Client: The target is the biotin-requiring enzyme from Necator americanus, possibly just one domain of it.

Target sequence: MEHSEDFNHHNAPMKGMLSTIKVKEGDHVTVGQPLFTVTTMKMETTIKSKMAGTVKSVKHAEGATVEKGDPVVLVDSN

Starting nanobody, numbered sequentially along the chain: QVQLVESGGGLVQAGDSLRVSCAGSGFTFGMSTLGWFRQAPGKEREFVASIDRYGSTIYADSVRGRFTISRDNAESMMYLQMNSLKPEDTAVYYCAALASSDDPLISPDQVDYWGQGTQVTVSS

Structure prediction before any mutation:
């Protein structure tokens, strides 16, 4: 089994609140397209797609608390 | 040897915009997480913004909506566009690199390489 994170996975980079989800299952995305934002009291993080493809799943709802490494958006290559 | 060289600092008035740049050499620029920190007189060096190799960004709350970090891997350049500048933004701005890591860059303790800094002064 592979040990590296899949290119498909877009995980929370830190503990925080998933404040904005910018995509939904079935959306087409391009490299660099914003997917979601995680916020803390001191920082805002915007995660962008590592690849072009289709959003396979969105694992959490807006307002959810996430931990570092929690998967949020999964993108399948076309 | 590794070098990070900032440029573009200066004296501006509140409300103005300014772009600072960082030229990197001597390391794998495109595989690195890059960032900006700043230090005002009498204060600790604080996080401003960072960008990973995929373009994912982190901004300190104090600069969100006003500052934009970007990178040009082909030219080994990183930029910070600073809009709506306030006197509180007055500081020496340092570019920083976290080499060979996809970890979020948010703390000075993570930094592998620092630039020498460029002064930004915002008068009222």
């Amino acid at each position: 089994m592979e040990h590296s994170e899949d290119f498909n996975h877009h995980n929370a980079p830190m503990k925080g609140m998933l404040s904005t989800i910018k995509v939904k299952e079935g959306d087409h995305v391009t490299v660099g397209q914003p997917l979601f934002t995680v916020t803390t009291m001191k920082m805002e993080t915007t995660i962008k797609s590592k690849m072009a493809g289709t959003v396979k799943s969105v694992k959490h709802a807006e307002g959810a608390t996430v931990e570092k490494g929690d998967p949020v958006v999964l993108v399948d290559s076309n | 040897q590794v070098q990070l060289v900032e440029s573009g600092g200066g004296l501006v008035q509140a409300g103005d915009s300014l772009r600072v740049s960082c030229a990197g050499s001597g390391f794998t620029f495109g595989m690195s997480t890059l960032g900006w920190f700043r230090q005002a007189p009498g204060k600790e060096r604080e996080f401003v913004a960072s960008i990973d190799r995929y373009g994912s960004t982190i901004y300190a709350d104090s600069v969100r909506g006003r500052f934009t970090i970007s990178r040009d891997n082909a030219e080994s350049m990183m930029y910070l566009q600073m809009n709506s500048l306030k006197p509180e933004d007055t500081a020496v701005y340092y570019c920083a690199a976290l080499a060979s890591s996809d970890d979020p860059l948010i703390s000075p303790d993570q930094v592998d390489y620092w630039g020498q800094g460029t002064q930004v002064t915002v008068s009222s």

Consultant: All structures and effects on binding here are computed, not measured.

Client: What does Y54E do in the nanobody's CDR2?

Consultant: Tyr54 rests against the target's Phe7 and Lys50. The edit is predicted to weaken binding sharply, leaving no reliable bound arrangement. Glutamate could in principle pair with the lysine, but it probably cannot replace a broad aromatic face against these side chains.

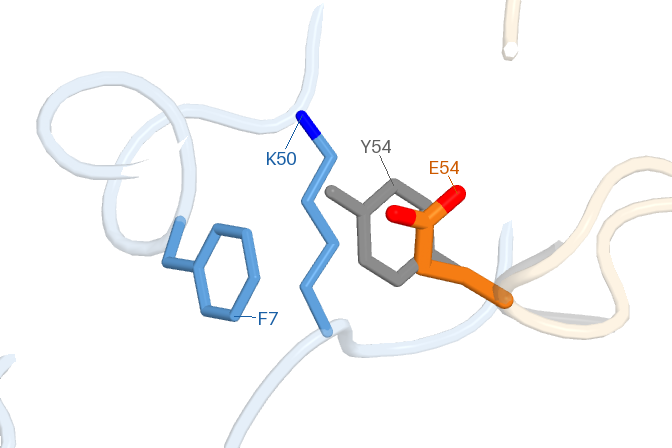
Y54E beside target Phe7 and Lys50, with the old side chain gray, the new one orange and target residues blue. Dashes in these pictures mark polar contacts in a single prediction; only those that persist from model to model count as bonds in the text.

Client: And S56A, in the same loop?

Consultant: Ser56 touches target Ile47 and hydrogen-bonds to the backbone of Lys48. Computed binding goes down steeply, and the complex becomes uncertain. Alanine removes only the hydroxyl, suggesting that this hydrogen bond is an important anchor.

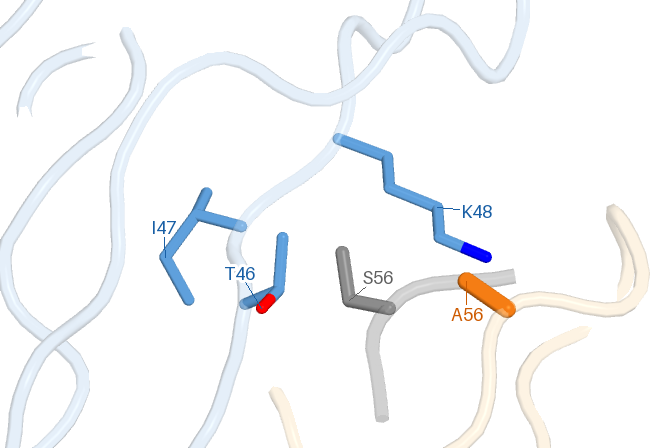
S56A with target Thr46, Ile47 and Lys48.

Client: How does Y54D compare?

Consultant: It replaces the same ring that meets target Phe7 and Lys50. This variant scores far below the parent, still the starting design, with no dependable placement. Both acids point to a need for the ring's packing surface.

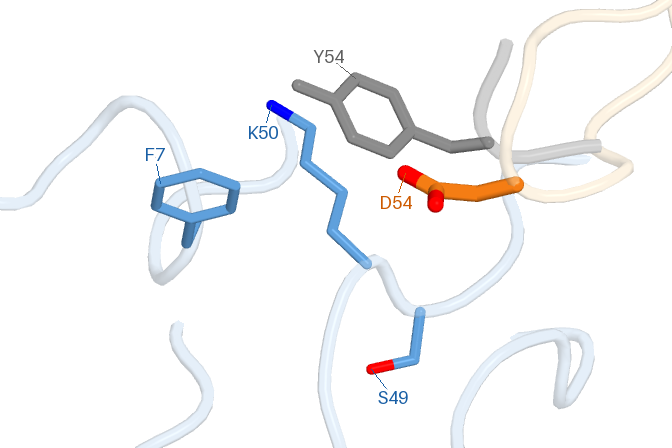
Y54D near target Phe7, Ser49 and Lys50.

Client: What about Y59P?

Consultant: Tyr59, in CDR2, forms a backbone-to-backbone hydrogen bond with Glu44 in a target strand. The predicted effect is strongly negative, and no trustworthy complex emerges. Proline lacks an amide hydrogen and restricts the backbone, so it probably disrupts this pairing.

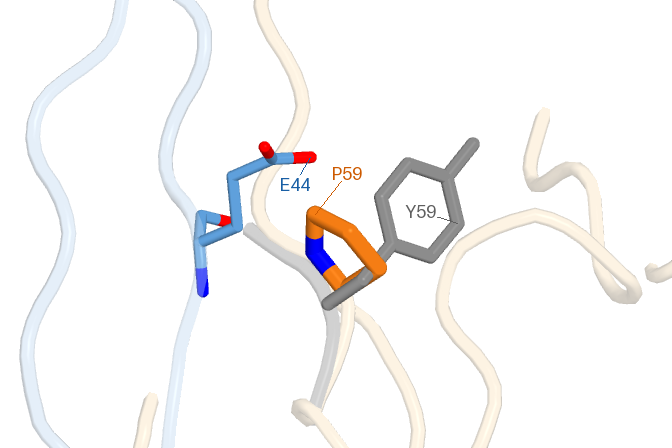
Y59P laid onto the parent's pose, beside target Glu44.

Client: What happens with S100P in CDR3?

Consultant: Ser100 has no lasting contact with the target. The edit is expected to enhance affinity and is carried forward. Pro100 makes no contact either, but binder Asp103 gains a salt bridge to target Lys68, and binder Leu105 takes over from Ile106 against target Met43. Proline may steady the loop in a useful shape.

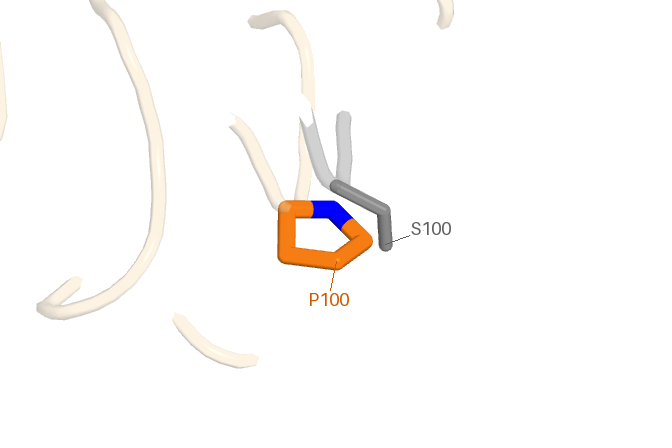
S100P, with no target residue close enough to draw.

Client: What is the effect of R53K?

Consultant: Arg53, in CDR2, does not consistently touch the target. Computed binding goes down. Lysine keeps the charge and likewise finds no steady partner, so the contacts do not explain the loss.

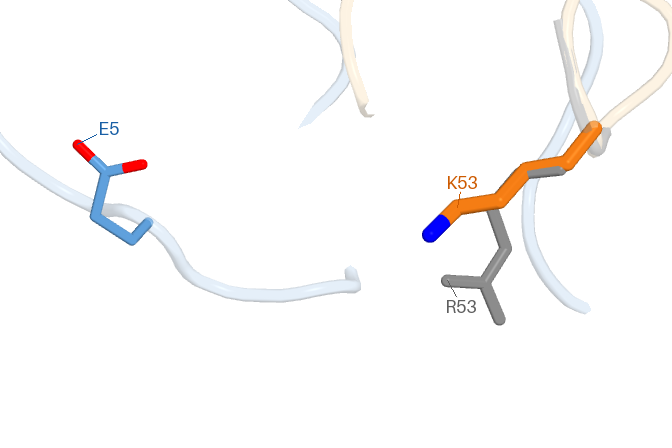
R53K with target Glu5.

Client: And Y59N?

Consultant: Tyr59 meets target Glu44 through its backbone. The variant scores below the parent in the predictions, although Asn59 keeps that hydrogen bond. The side chain seems to matter too, perhaps because tyrosine supports the binder's local fold.

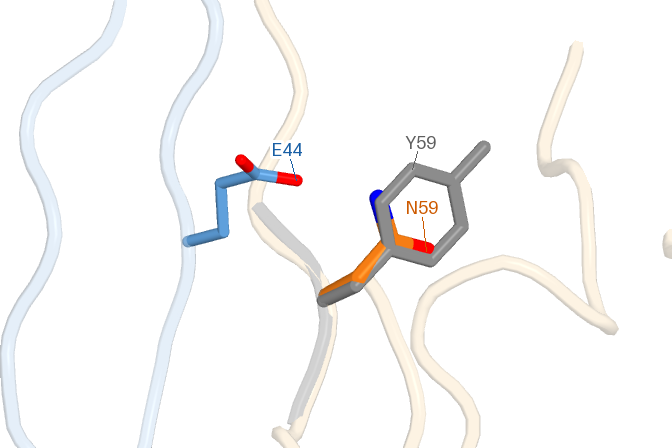
Y59N beside target Glu44.

Client: How does S56E fare?

Consultant: It replaces the serine that touches target Ile47 and bonds to the Lys48 backbone. The edit is expected to reduce affinity greatly, and the binder has no convincing position. Glutamate is longer and, when charged, cannot donate a side-chain hydrogen bond, so it probably cannot mimic serine.

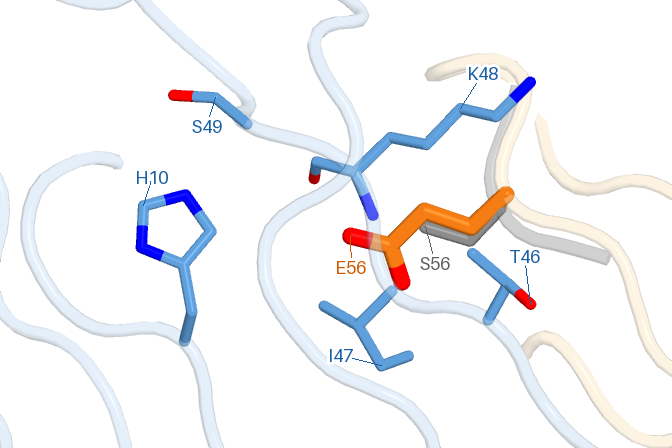
S56E laid onto the parent's pose, with target His10, Thr46, Ile47, Lys48 and Ser49.

Client: What does L98V do?

Consultant: Leu98, in CDR3, makes no regular target contact. The predicted effect is positive, and this variant becomes the parent. Val98 also stays off the target, while the salt bridge from binder framework residue Arg64 to target Glu44 disappears. The contacts do not account for the gain, though the smaller side chain might seat the loop better.

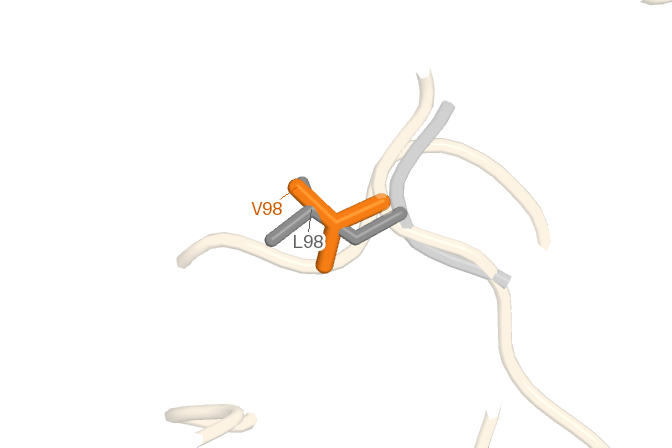
L98V, with no target residue within drawing range.

Client: What about Y59W?

Consultant: The parent's Tyr59 still pairs with the backbone of target Glu44. Tryptophan is predicted to weaken binding, even though that bond survives and binder Arg64 regains its salt bridge to Glu44. With asparagine also unfavorable, tyrosine's particular size and shape seem to suit this position.

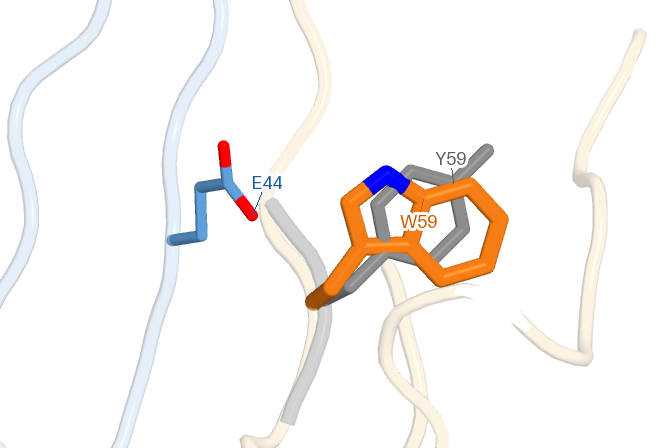
Y59W beside target Glu44.

Client: And P104Y in CDR3?

Consultant: Pro104 lies against target Pro13. Computed binding goes down by a wide margin. Tyr104 touches both Pro13 and Ile47, the binder's Arg64 bridge returns, and its Ile106 replaces Leu105 against target Met43. However, binder Gly55 loses its backbone hydrogen bond to target Lys48, and the Asp103 bridge to target Lys68 breaks. The bulky ring probably shifts the surrounding loops.

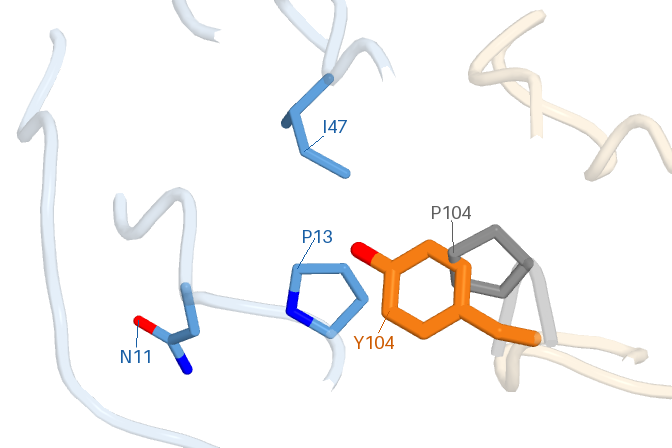
P104Y with target Asn11, Pro13 and Ile47.

Client: What happens with I58T?

Consultant: Ile58, in CDR2, nestles against target Met14, Met43 and Thr45. The edit is predicted to strengthen binding and is kept. Thr58 gives up Met14 but retains the other two and adds a hydrogen bond to Thr45. Elsewhere in the binder, Pro104 reaches target Met14, Ile106 replaces Leu105 against target Met43, and the Arg64 bridge re-forms. Threonine probably suits this partly polar spot because it preserves isoleucine's branching while supplying a hydroxyl.

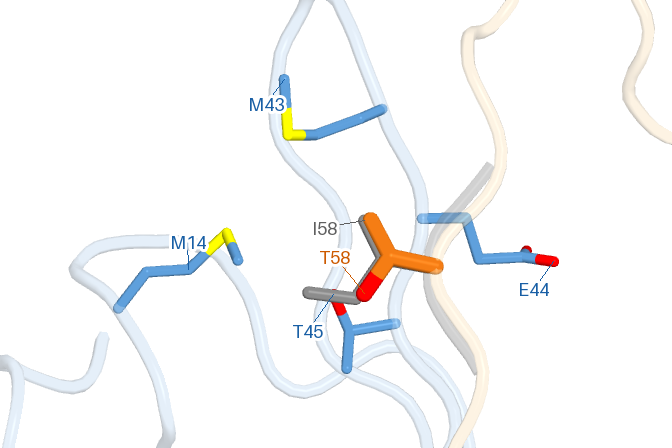
I58T with target Met14, Met43, Glu44 and Thr45.

Client: How does D102N compare?

Consultant: Asp102, in CDR3, has no persistent partner on the target. Computed binding is essentially unchanged, so the parent stays. Asn102 has no such partner either, and the charge appears to matter little here.

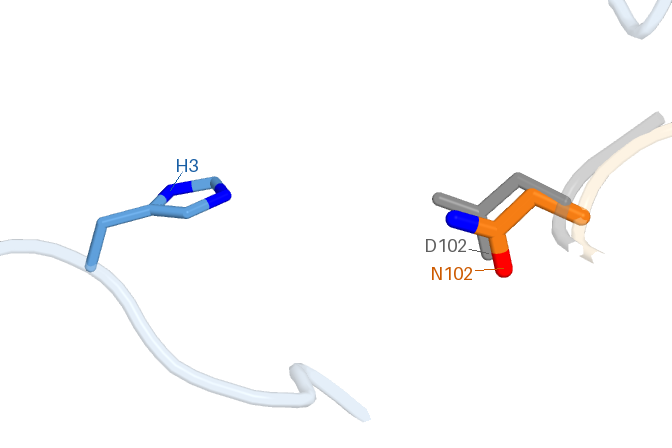
D102N with target His3.

Client: What about S56K?

Consultant: Ser56 still contacts target Ile47 and the Lys48 backbone. The predicted effect is heavily negative, with no credible docking arrangement. Since alanine, glutamate and lysine all fare poorly, the site seems to need a short side chain bearing a hydroxyl.

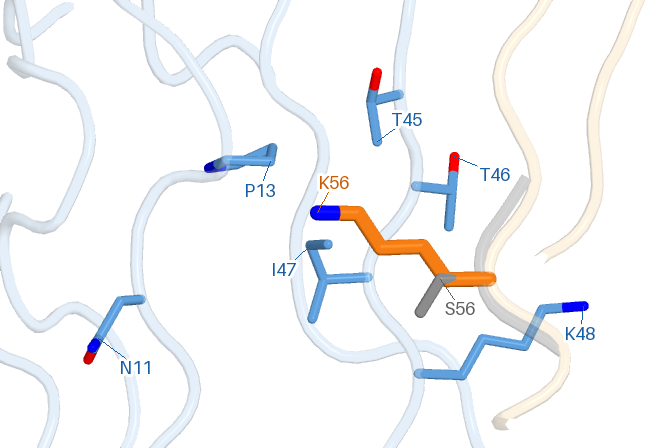
S56K laid onto the parent's pose, with target Asn11, Pro13, Thr45, Thr46, Ile47 and Lys48.

Client: And T58N?

Consultant: Thr58 touches target Met43 and Thr45 and hydrogen-bonds to the latter. Asparagine is expected to reduce affinity severely, leaving the binder's placement unresolved. Polarity alone seems insufficient. Isoleucine and threonine both branch at the beta carbon, which favors an extended backbone, and both offer nonpolar surface that asparagine largely lacks.

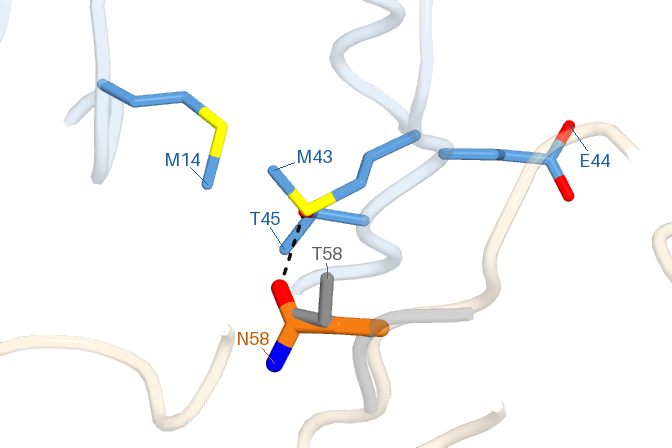
T58N with target Met14, Met43, Glu44 and Thr45.

Client: What does P108E do?

Consultant: Pro108, in CDR3, has no stable contact with the target. This variant scores above the parent in the predictions and replaces it. Glu108 stays out of contact too, but its neighbors rearrange. Binder Pro104 moves from target Pro13 and Met14 to Ile47, binder Leu105 picks up Met14, and binder Ile106 leaves Met43. Removing the proline may let the loop settle more favorably.

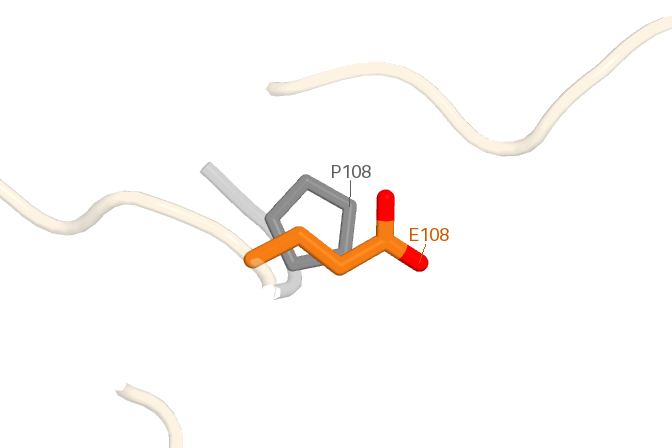
P108E, with no target residue near enough to show.

Client: How does P104Y behave in this parent?

Consultant: Pro104 now sits against target Ile47. Computed binding goes down, though less steeply than with the earlier parent. Tyr104 touches target Pro13, Thr45 and Ile47, and binder Ile106 returns to Met43. Meanwhile, binder Ser56 loses its contact with Ile47, and Leu105 loses Met14. In both settings, the larger ring seems to gain contacts at its neighbors' expense.

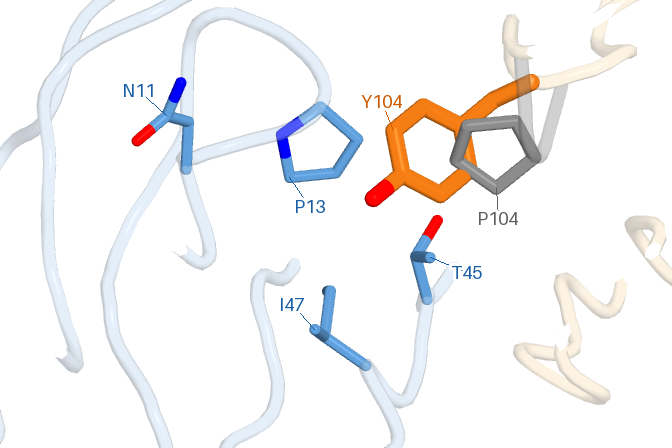
P104Y with target Asn11, Pro13, Thr45 and Ile47.

Client: Which design comes out best overall?

Consultant: The one carrying S100P, L98V, I58T and P108E. Its predicted binding is far stronger than the starting design's, and its interface is modelled with confidence.

Its sequence: QVQLVESGGGLVQAGDSLRVSCAGSGFTFGMSTLGWFRQAPGKEREFVASIDRYGSTTYADSVRGRFTISRDNAESMMYLQMNSLKPEDTAVYYCAAVAPSDDPLISEDQVDYWGQGTQVTVSS

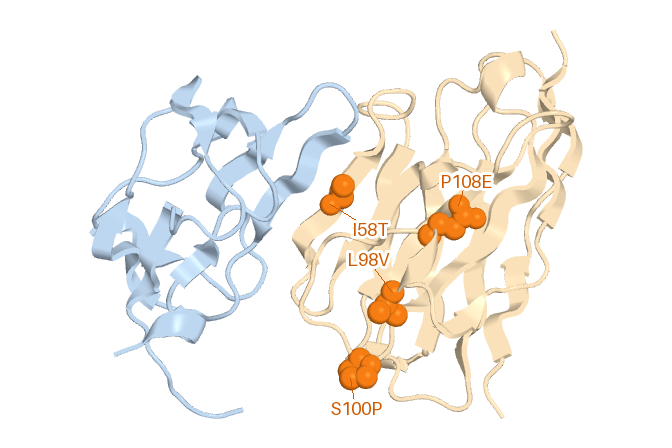
The whole final complex, with the target pale blue, the binder pale orange and side chains that differ from the start as orange spheres.

Client: What does this target want from a binder?

Consultant: The predictions favor an extended stretch of CDR2 and adjoining framework running along target residues Lys42 to Lys48. Binder Gly55, Thr57, Tyr59 and Asp61 use their backbones to hydrogen-bond to target Lys48, Thr46, Glu44 and Lys42, respectively.

Along that stretch, they favor tyrosine at 54 against target Phe7 and Lys50, and serine's small hydroxyl at 56 for the Lys48 backbone. Position 58 does best with a beta-branched side chain, preferably threonine, against target Met43 and Thr45. Tyrosine is preferred at 59 and arginine at 53, although the contacts do not show why.

In CDR3, the favored arrangement puts compact Pro104 against target Ile47, nonpolar Leu105 against Pro13 and Met14, and acidic Asp103 opposite Lys68. Val98, Pro100 and Glu108 appear to help indirectly, perhaps by shaping the loop. The salt bridge from binder Arg64 to target Glu44 is present, but it comes and goes without tracking the outcomes.

The predictions argue against acids at 54, a missing hydroxyl or long charged side chain at 56, asparagine at 58, proline in the backbone pairing at 59, and a bulky tyrosine at 104.